# Minibinder designs against the Veg protein

The target was the Veg protein from Bacillota.

Target sequence: MTELERIKQEMERNIGKKVWVKAKRGRSKSVVNEGVINQTFPSVFTIQIQDDGTTGVLSYTYGDILTRNLELKIME

Starting binder, 93 residues: MTRLEIVRETAKLAIIDFKALEKSNDLAKNSAFLAAATPGINVIDGFDNKKVKKKAKDVKKQFKKFLKDPSLKNFKKAAKLQIETLKLGLALS

Modelled complex:
């Protein structure tokens, strides 16, 4: 089982759970959002945003977690 | 996993995604996936190769054409070009 497959299975198991995500944006900037793990596809997964004022969907590859372009924490 | 291994494995998975989308006749579903699939499109930027980067520009143009003029024909054309570009990246890396 590859590290990507492990992360994909972890995201699948956590569909519906609330998450905190921090995504790199360009050089030294990061964007922080809260949301819910919404849907998984073979190469990407989606987060339904639950920030005040705006709703939307963000998407990332499973590799974005491994490269630390995306930091994701499950909120309990 | 190394950076290149991550890019290569993600590309293999993206081919599966775009092959499924190419075969789909549900334009509304395809448009929704494409809005969410920008990272899957951008995987081609992870190959450090001039030929792949050249084709990547064409892929992005084709997806922009689809967004401007949504049709099943334009979507399938864009998805096919993305698959070809992902395969080129795998072959040259």
């Amino acid at each position: 089982m590859t590290e990507l497959e492990r992360i994909k299975q972890e995201m699948e198991r956590n569909i519906g759970k609330k998450v905190w995500v921090k995504a790199k944006r360009g050089r030294s900037k990061s964007v922080v959002n809260e949301g819910v793990i919404n849907q998984t596809f073979p190469s990407v997964f989606t987060i339904q945003i639950q920030d005040d004022g705006t709703t939307g969907v963000l998407s990332y590859t499973y590799g974005d977690i491994l490269t630390r372009n995306l930091e994701l924490k499950i909120m309990e | 996993m190394t950076r290149l291994e991550i890019v290569r494995e993600t590309a293999k998975l993206a081919i599966i995604d775009f092959k499924a989308l190419e075969k789909s006749n549900d334009l509304a579903k395809n448009s929704a996936f494409l809005a969410a699939a920008t990272p899957g499109i951008n995987v081609i930027d992870g190959f450090d190769n001039k030929k792949v980067k050249k084709k990547a520009k064409d892929v992005k143009k084709q997806f922009k054409k689809f967004l401007k003029d949504p049709s099943l024909k334009n979507f399938k054309k864009a998805a096919k070009l993305q698959i070809e570009t992902l395969k080129l990246g795998l072959a040259l890396s």

All structures were computed, and every change in binding reflects how a structure prediction model scored the interface rather than a measurement.

## Design 1

The binder received lysine in place of Asp17, a first-helix residue that packed against the target's Pro42 and hydrogen-bonded to Ser43, including its backbone. The swap was computed to be highly unfavorable, leaving the starting design as the baseline. No reliable pose emerged, probably because a long, positive side chain cannot accept hydrogen bonds as a carboxylate does.

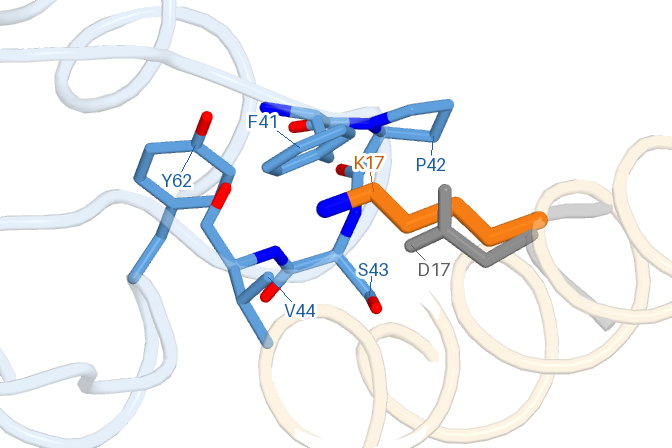
Lysine in place of Asp17, overlaid on the baseline pose near the target's Pro42 and Ser43, with the old side chain gray, the new one orange and target residues blue. The close-ups each come from a single predicted structure, whose polar contacts are dashed; the text counts only contacts that most of the models share.

## Design 2

Phenylalanine went in place of Met1, which contacted the target's Glu3 and Leu4, and methionine in place of Leu13, which lay against its Pro42 and Ser43. The pair was predicted to destabilize the complex greatly. Phe1 only grazed the target's Leu66, while Met13 met its Leu4, Pro42 and Tyr62. Losing the hydrogen bonds to target Glu3 and Ser59 may have contributed.

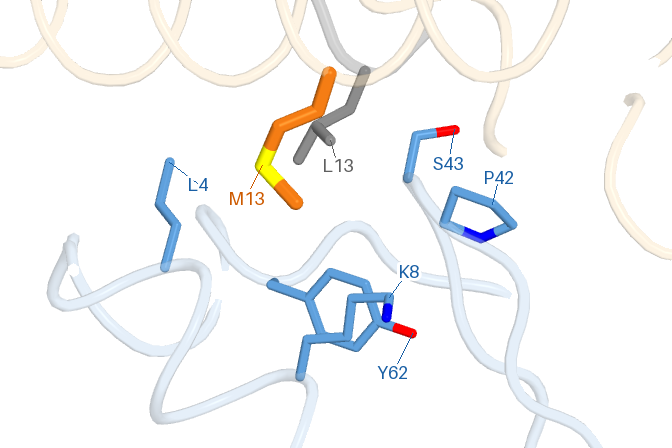
Methionine in place of Leu13, with the target's Leu4, Pro42, Ser43 and Tyr62.

## Design 3

This design had tryptophan in place of Ile6, which rested on the target's Leu66, and serine in place of the hydrogen-bonding Asp17. It was far inferior by the score and had no dependable pose. Tryptophan may have been too bulky, or serine too short to reach the target's Ser43.

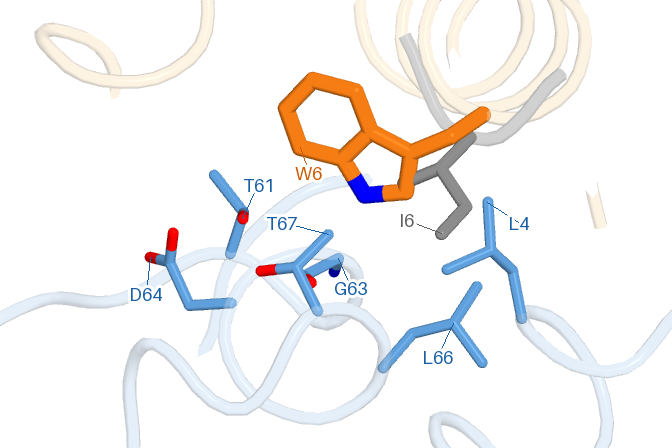
Tryptophan in place of Ile6, with the target's Gly63, Leu66 and Thr67.

## Design 4

The same positions, facing the target's Leu66 and Ser43, took valine in place of Ile6 and asparagine in place of Asp17. These swaps were computed to be very unfavorable, and the binder's placement was uncertain. Even these conservative changes remove a methyl group and a negative charge, either of which could have mattered.

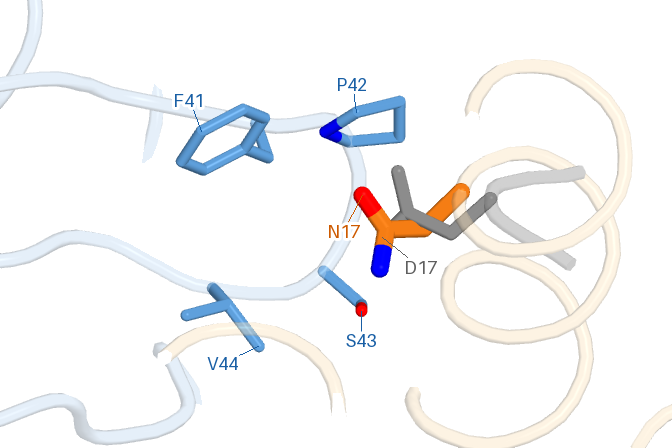
Asparagine in place of Asp17, with the target's Pro42 and Ser43.

## Design 5

Aspartate in place of Glu9, which brushed the target's Leu4, came with arginine in place of Pro39, a second-helix residue lying on its Ser59 and Tyr60. Together they were predicted to destabilize the complex severely. Asp9 packed on Leu4, and Arg39 reached the target's Val44, Tyr60 and Thr61 and formed a salt bridge with its Asp64. Those gains apparently did not offset the costs, which included binder Ala36's backbone hydrogen bond to Ser59.

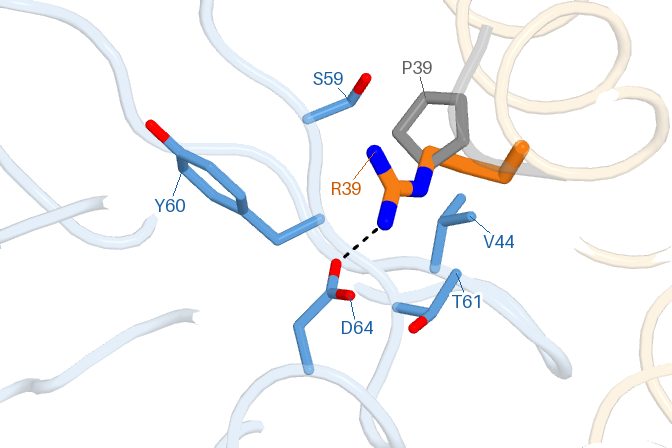
Arginine in place of Pro39, with the target's Val44, Tyr60, Thr61 and Asp64.

## Design 6

The binder took isoleucine in place of Thr38, which scarcely touched the target's Ser59, and glycine in place of Asp48, a loop residue with no steady target contact. The result was superior by the score and became the baseline. Neither new residue held a contact, but the backbone of binder Ala35 now hydrogen-bonded to Ser59, and binder Pro39 gained the target's Val44. One or both swaps may have reseated the second helix.

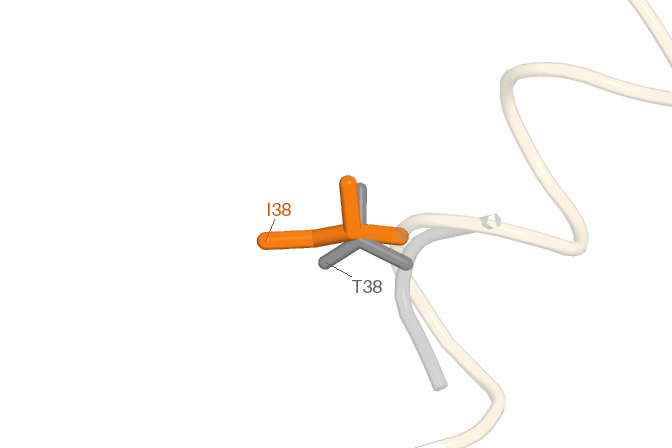
Isoleucine in place of Thr38, with no target residue close enough to show.

## Design 7

Methionine was put in place of Ile6, now against the target's Gly63, Leu66 and Thr67, and valine in place of Leu13, against its Ser43. The combination was computed to be strongly unfavorable and gave no trustworthy pose. Both positions stayed hydrophobic, suggesting that shape mattered at one or both.

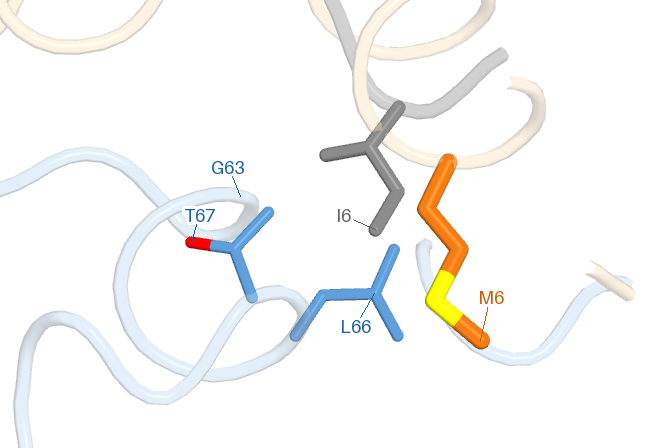
Methionine in place of Ile6, with the target's Gly63, Leu66 and Thr67.

## Design 8

Asparagine in place of Asp17, the partner of the target's Ser43, was paired with valine in place of Ala32, which sat on its Phe41. By the score, this design was far inferior. Val32 kept its contact and Asn17 still met the target's Pro42, but the hydrogen bonds to Ser43 vanished. A neutral amide may be a poor substitute for the carboxylate, although valine could share the blame.

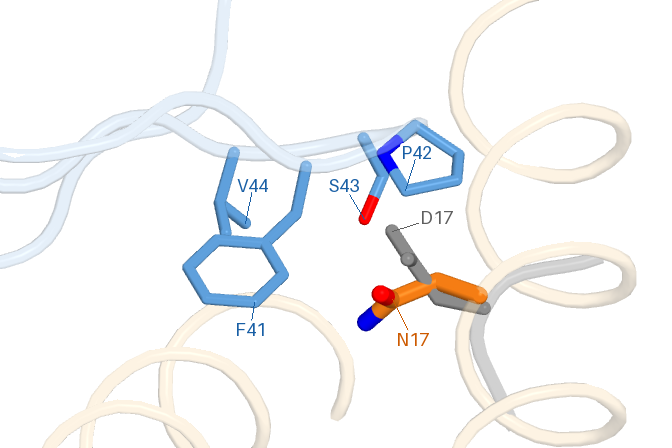
Asparagine in place of Asp17, beside the target's Phe41, Pro42 and Ser43.

## Design 9

The only swap was isoleucine in place of Leu13, which packed against the target's Ser43. It was predicted to destabilize the complex sharply. Ile13 touched both Pro42 and Ser43, but binder Ile16 lost Pro42 and binder Pro39 lost the target's Val44. Branching closer to the backbone probably disturbed the surrounding fit.

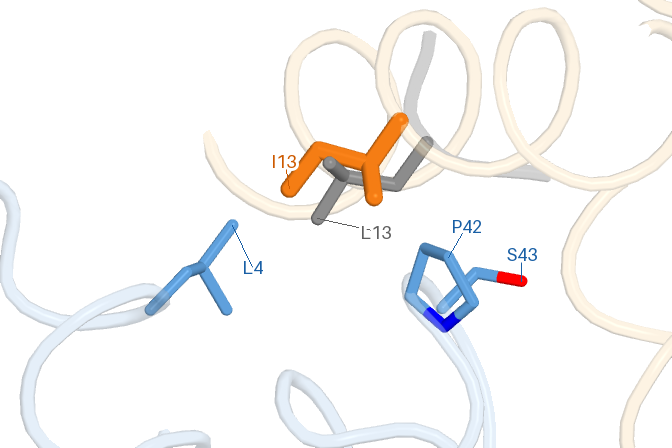
Isoleucine in place of Leu13, with the target's Leu4, Pro42 and Ser43.

## Design 10

Isoleucine in place of Leu13, at the target's Ser43, returned with alanine in place of Pro39, which lay on its Val44 and Ser59. The pair was computed to be very unfavorable. Ile13 packed as in design 9, while Ala39 only skimmed Ser59. Binder Glu9, Phe33 and Ala36 gained contacts, but Ile16's packing and Ala35's hydrogen bond disappeared. Since Ile13 alone had been costly, alanine's share was unclear.

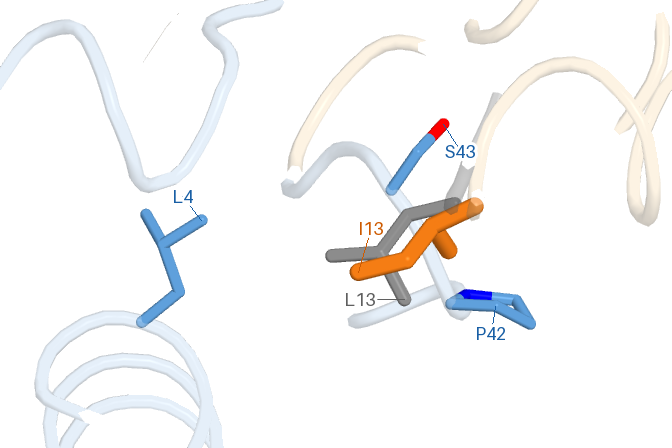
Isoleucine in place of Leu13, beside the target's Pro42 and Ser43.

## Design 11

The binder received glutamine in place of Arg3, which lightly touched the target's Thr67 and Asn69. This design was inferior by the score. Gln3 only brushed Thr67, and binder Ile6 lost the target's Gly63. Removing the positive charge may have shifted this end of the helix, though such faint contacts explained little.

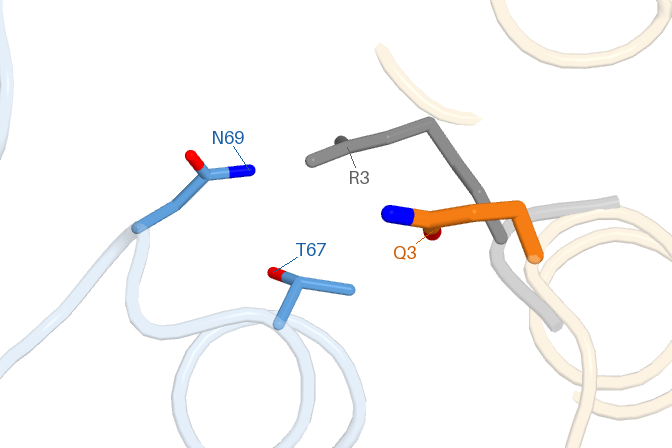
Glutamine in place of Arg3, with the target's Thr67 and Asn69.

## Design 12

Leucine went in place of Ala36, a second-helix residue that hardly reached the target's Val44. The swap was predicted to stabilize the complex and joined those of design 6 in the baseline. Leu36 packed against the target's Phe41 and Val44, probably covering a hydrophobic patch that alanine was too small to fill.

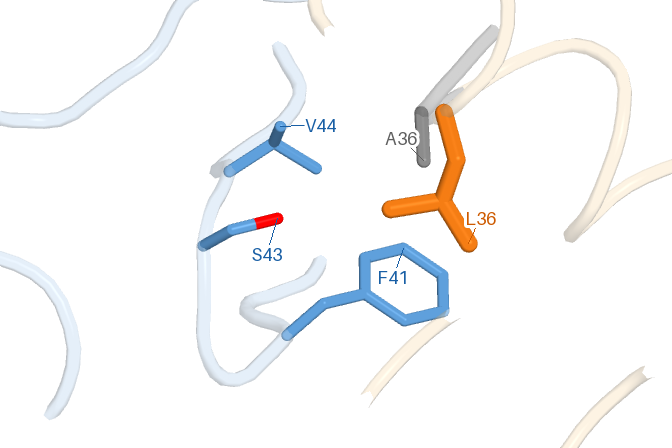
Leucine in place of Ala36, with the target's Phe41, Ser43 and Val44.

## Design 13

This design combined lysine in place of Ile6, which contacted the target's Gly63 and Leu66, with methionine in place of Asp17, at its Pro42 and Ser43. It was computed to be highly unfavorable, with no credible pose. Charge at a hydrophobic contact and a nonpolar side chain at a hydrogen-bonding site were both plausible causes.

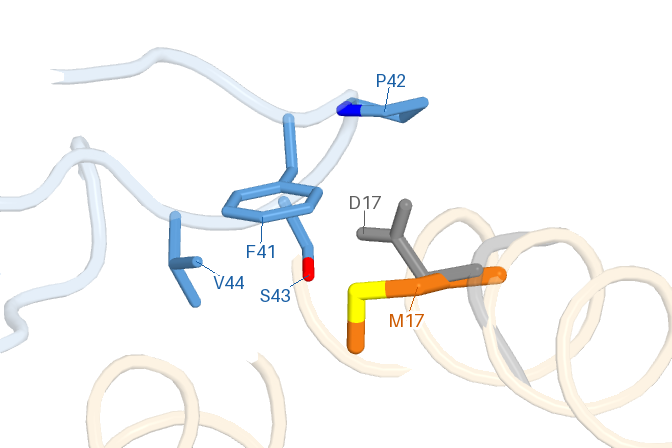
Methionine in place of Asp17, overlaid on the baseline pose near the target's Pro42 and Ser43.

## Design 14

The binder took leucine in place of Ile44 in its second helix and tyrosine in place of Gln82 in its fourth, neither in steady contact with the target. A large destabilization of the complex was predicted. The new residues also stayed clear of the target, so contacts offered no explanation; the binder's own packing may have suffered.

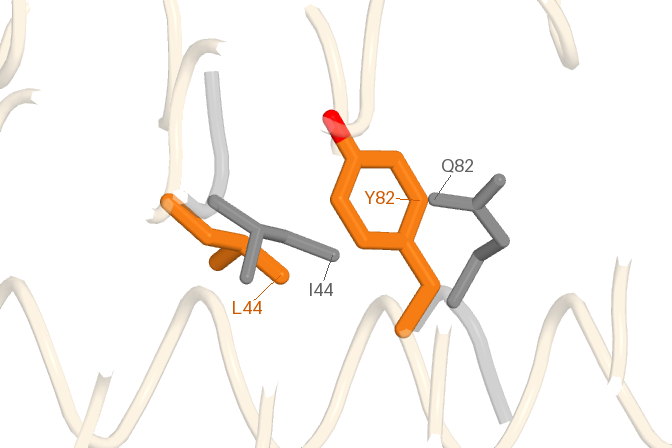
Leucine in place of Ile44 and tyrosine in place of Gln82, with no target residue close enough to show.

## Design 15

Valine in place of Leu13, which lay on the target's Pro42 and Ser43, accompanied lysine in place of Ala14, which grazed Ser43. The design was far inferior by the score and could not be positioned reliably. Valine branches early, like the isoleucine of design 9, and lysine may also have crowded the target's loop.

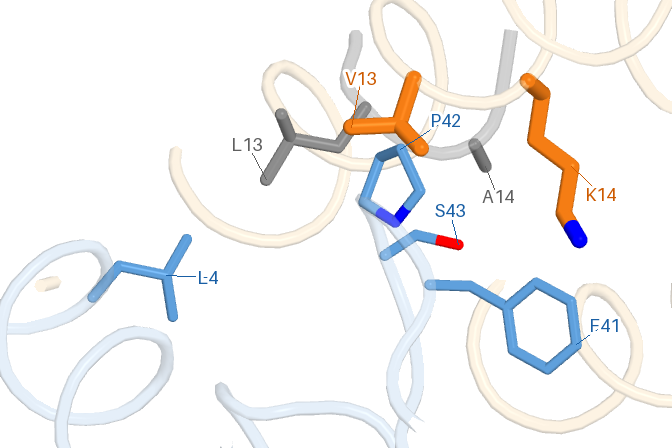
Valine in place of Leu13 and lysine in place of Ala14, overlaid on the baseline pose near the target's Pro42 and Ser43.

## Design 16

The swaps were glutamate in place of Lys51 and threonine in place of Ser71, both binder positions without lasting target contacts. They were computed to be roughly neutral and were not kept. Both new residues remained off the interface, which probably explained why even a charge reversal mattered little.

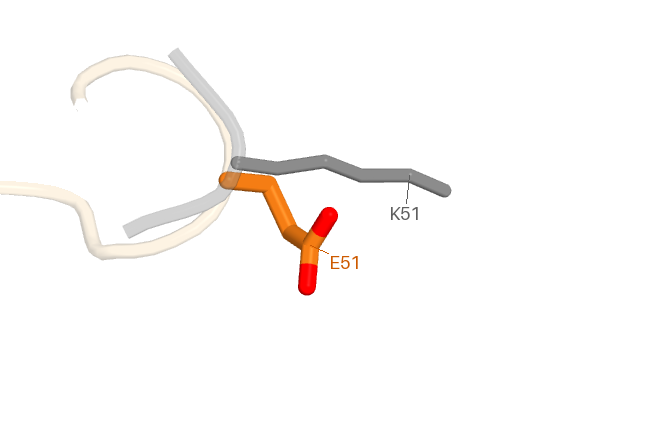
Glutamate in place of Lys51, with no target residue close enough to show.

## Design 17

The binder received tyrosine in place of Leu36, which packed on the target's Phe41 and Val44. This was predicted to destabilize the complex greatly. Tyr36 lay instead on the target's Thr46 and Val57 and took over the backbone hydrogen bond to Ser59 from binder Ala35. On the binder, Phe33 replaced Ala32 against Phe41, and Pro39 traded Val44 for the target's Tyr60. The ring was probably too large for leucine's site and displaced the helix.

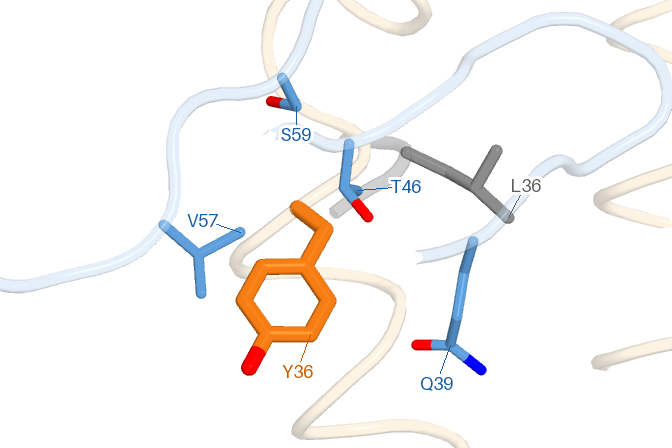
Tyrosine in place of Leu36, with the previous binder overlaid on the new pose near the target's Thr46, Val57 and Ser59.

## Design 18

Glutamine went in place of Lys54, a third-helix residue with no steady target contact. The design was about equal by the score, and the baseline stood. Gln54 also stayed off the interface, so this charge appeared dispensable.

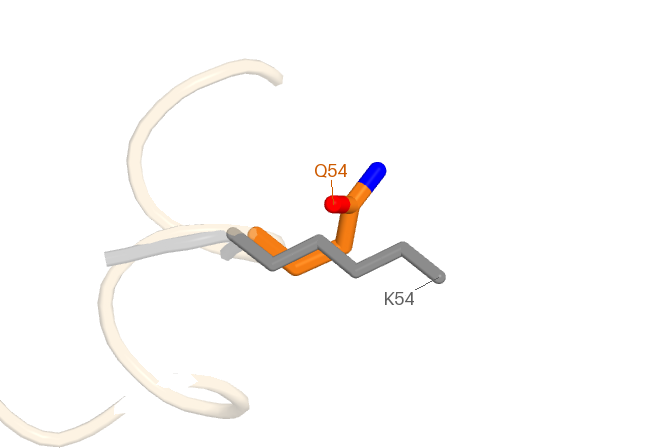
Glutamine in place of Lys54, with no target residue close enough to show.

## Design 19

Lysine in place of Arg3, which brushed the target's Thr67 and Asn69, came with glutamate in place of Lys19, which had no consistent contact. The pair was predicted to leave the complex's stability essentially unchanged and was not adopted. Neither new residue engaged the target. Unlike glutamine, lysine kept position 3 positive, which may have mattered more than its contacts.

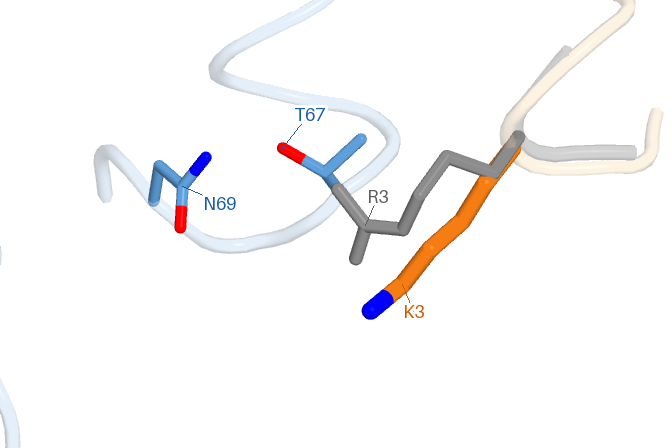
Lysine in place of Arg3, with the target's Thr67 and Asn69.

## The final binder and the target's preferences

The best overall was design 12, carrying leucine in place of Ala36, isoleucine in place of Thr38 and glycine in place of Asp48. It was far superior to the start by the score, with a confidently predicted interface.

Final sequence: MTRLEIVRETAKLAIIDFKALEKSNDLAKNSAFLALAIPGINVIDGFGNKKVKKKAKDVKKQFKKFLKDPSLKNFKKAAKLQIETLKLGLALS

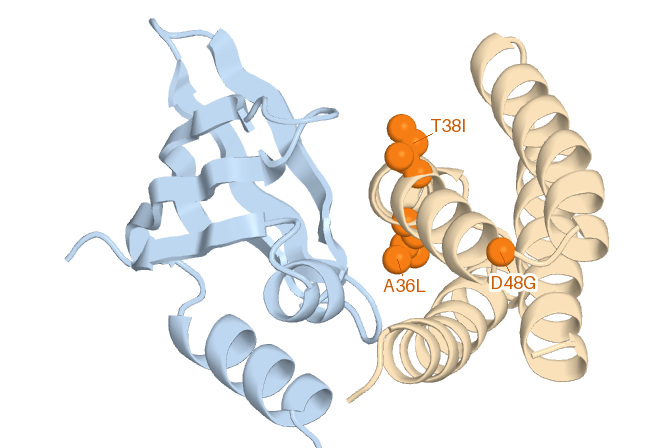
The final complex, with the target pale blue, the binder pale orange and side chains differing from the start as orange spheres.

On the binder's first helix, the predictions favored aspartate at 17 to hydrogen-bond with the target's Ser43, and leucine at 13 and isoleucine at 16 against its Pro42. Binder Ile6 covered the target's Gly63 and Leu66, though it was never swapped alone, while Met1 and Thr10 met the target's Glu3 and Thr61. A positive residue seemed preferable at binder position 3.

On the second helix, the predictions favored a medium-sized aliphatic side chain, leucine, at 36 against the target's Phe41 and Val44. Binder Ala32, Ala35 and Pro39 flanked it, with Ala35's backbone hydrogen-bonded to the target's Ser59.

The predictions argued against replacing binder Asp17, early branching at 13 and tyrosine at 36. Polar swaps away from the target were tolerated, but design 14 showed that distance from the interface did not guarantee a harmless change.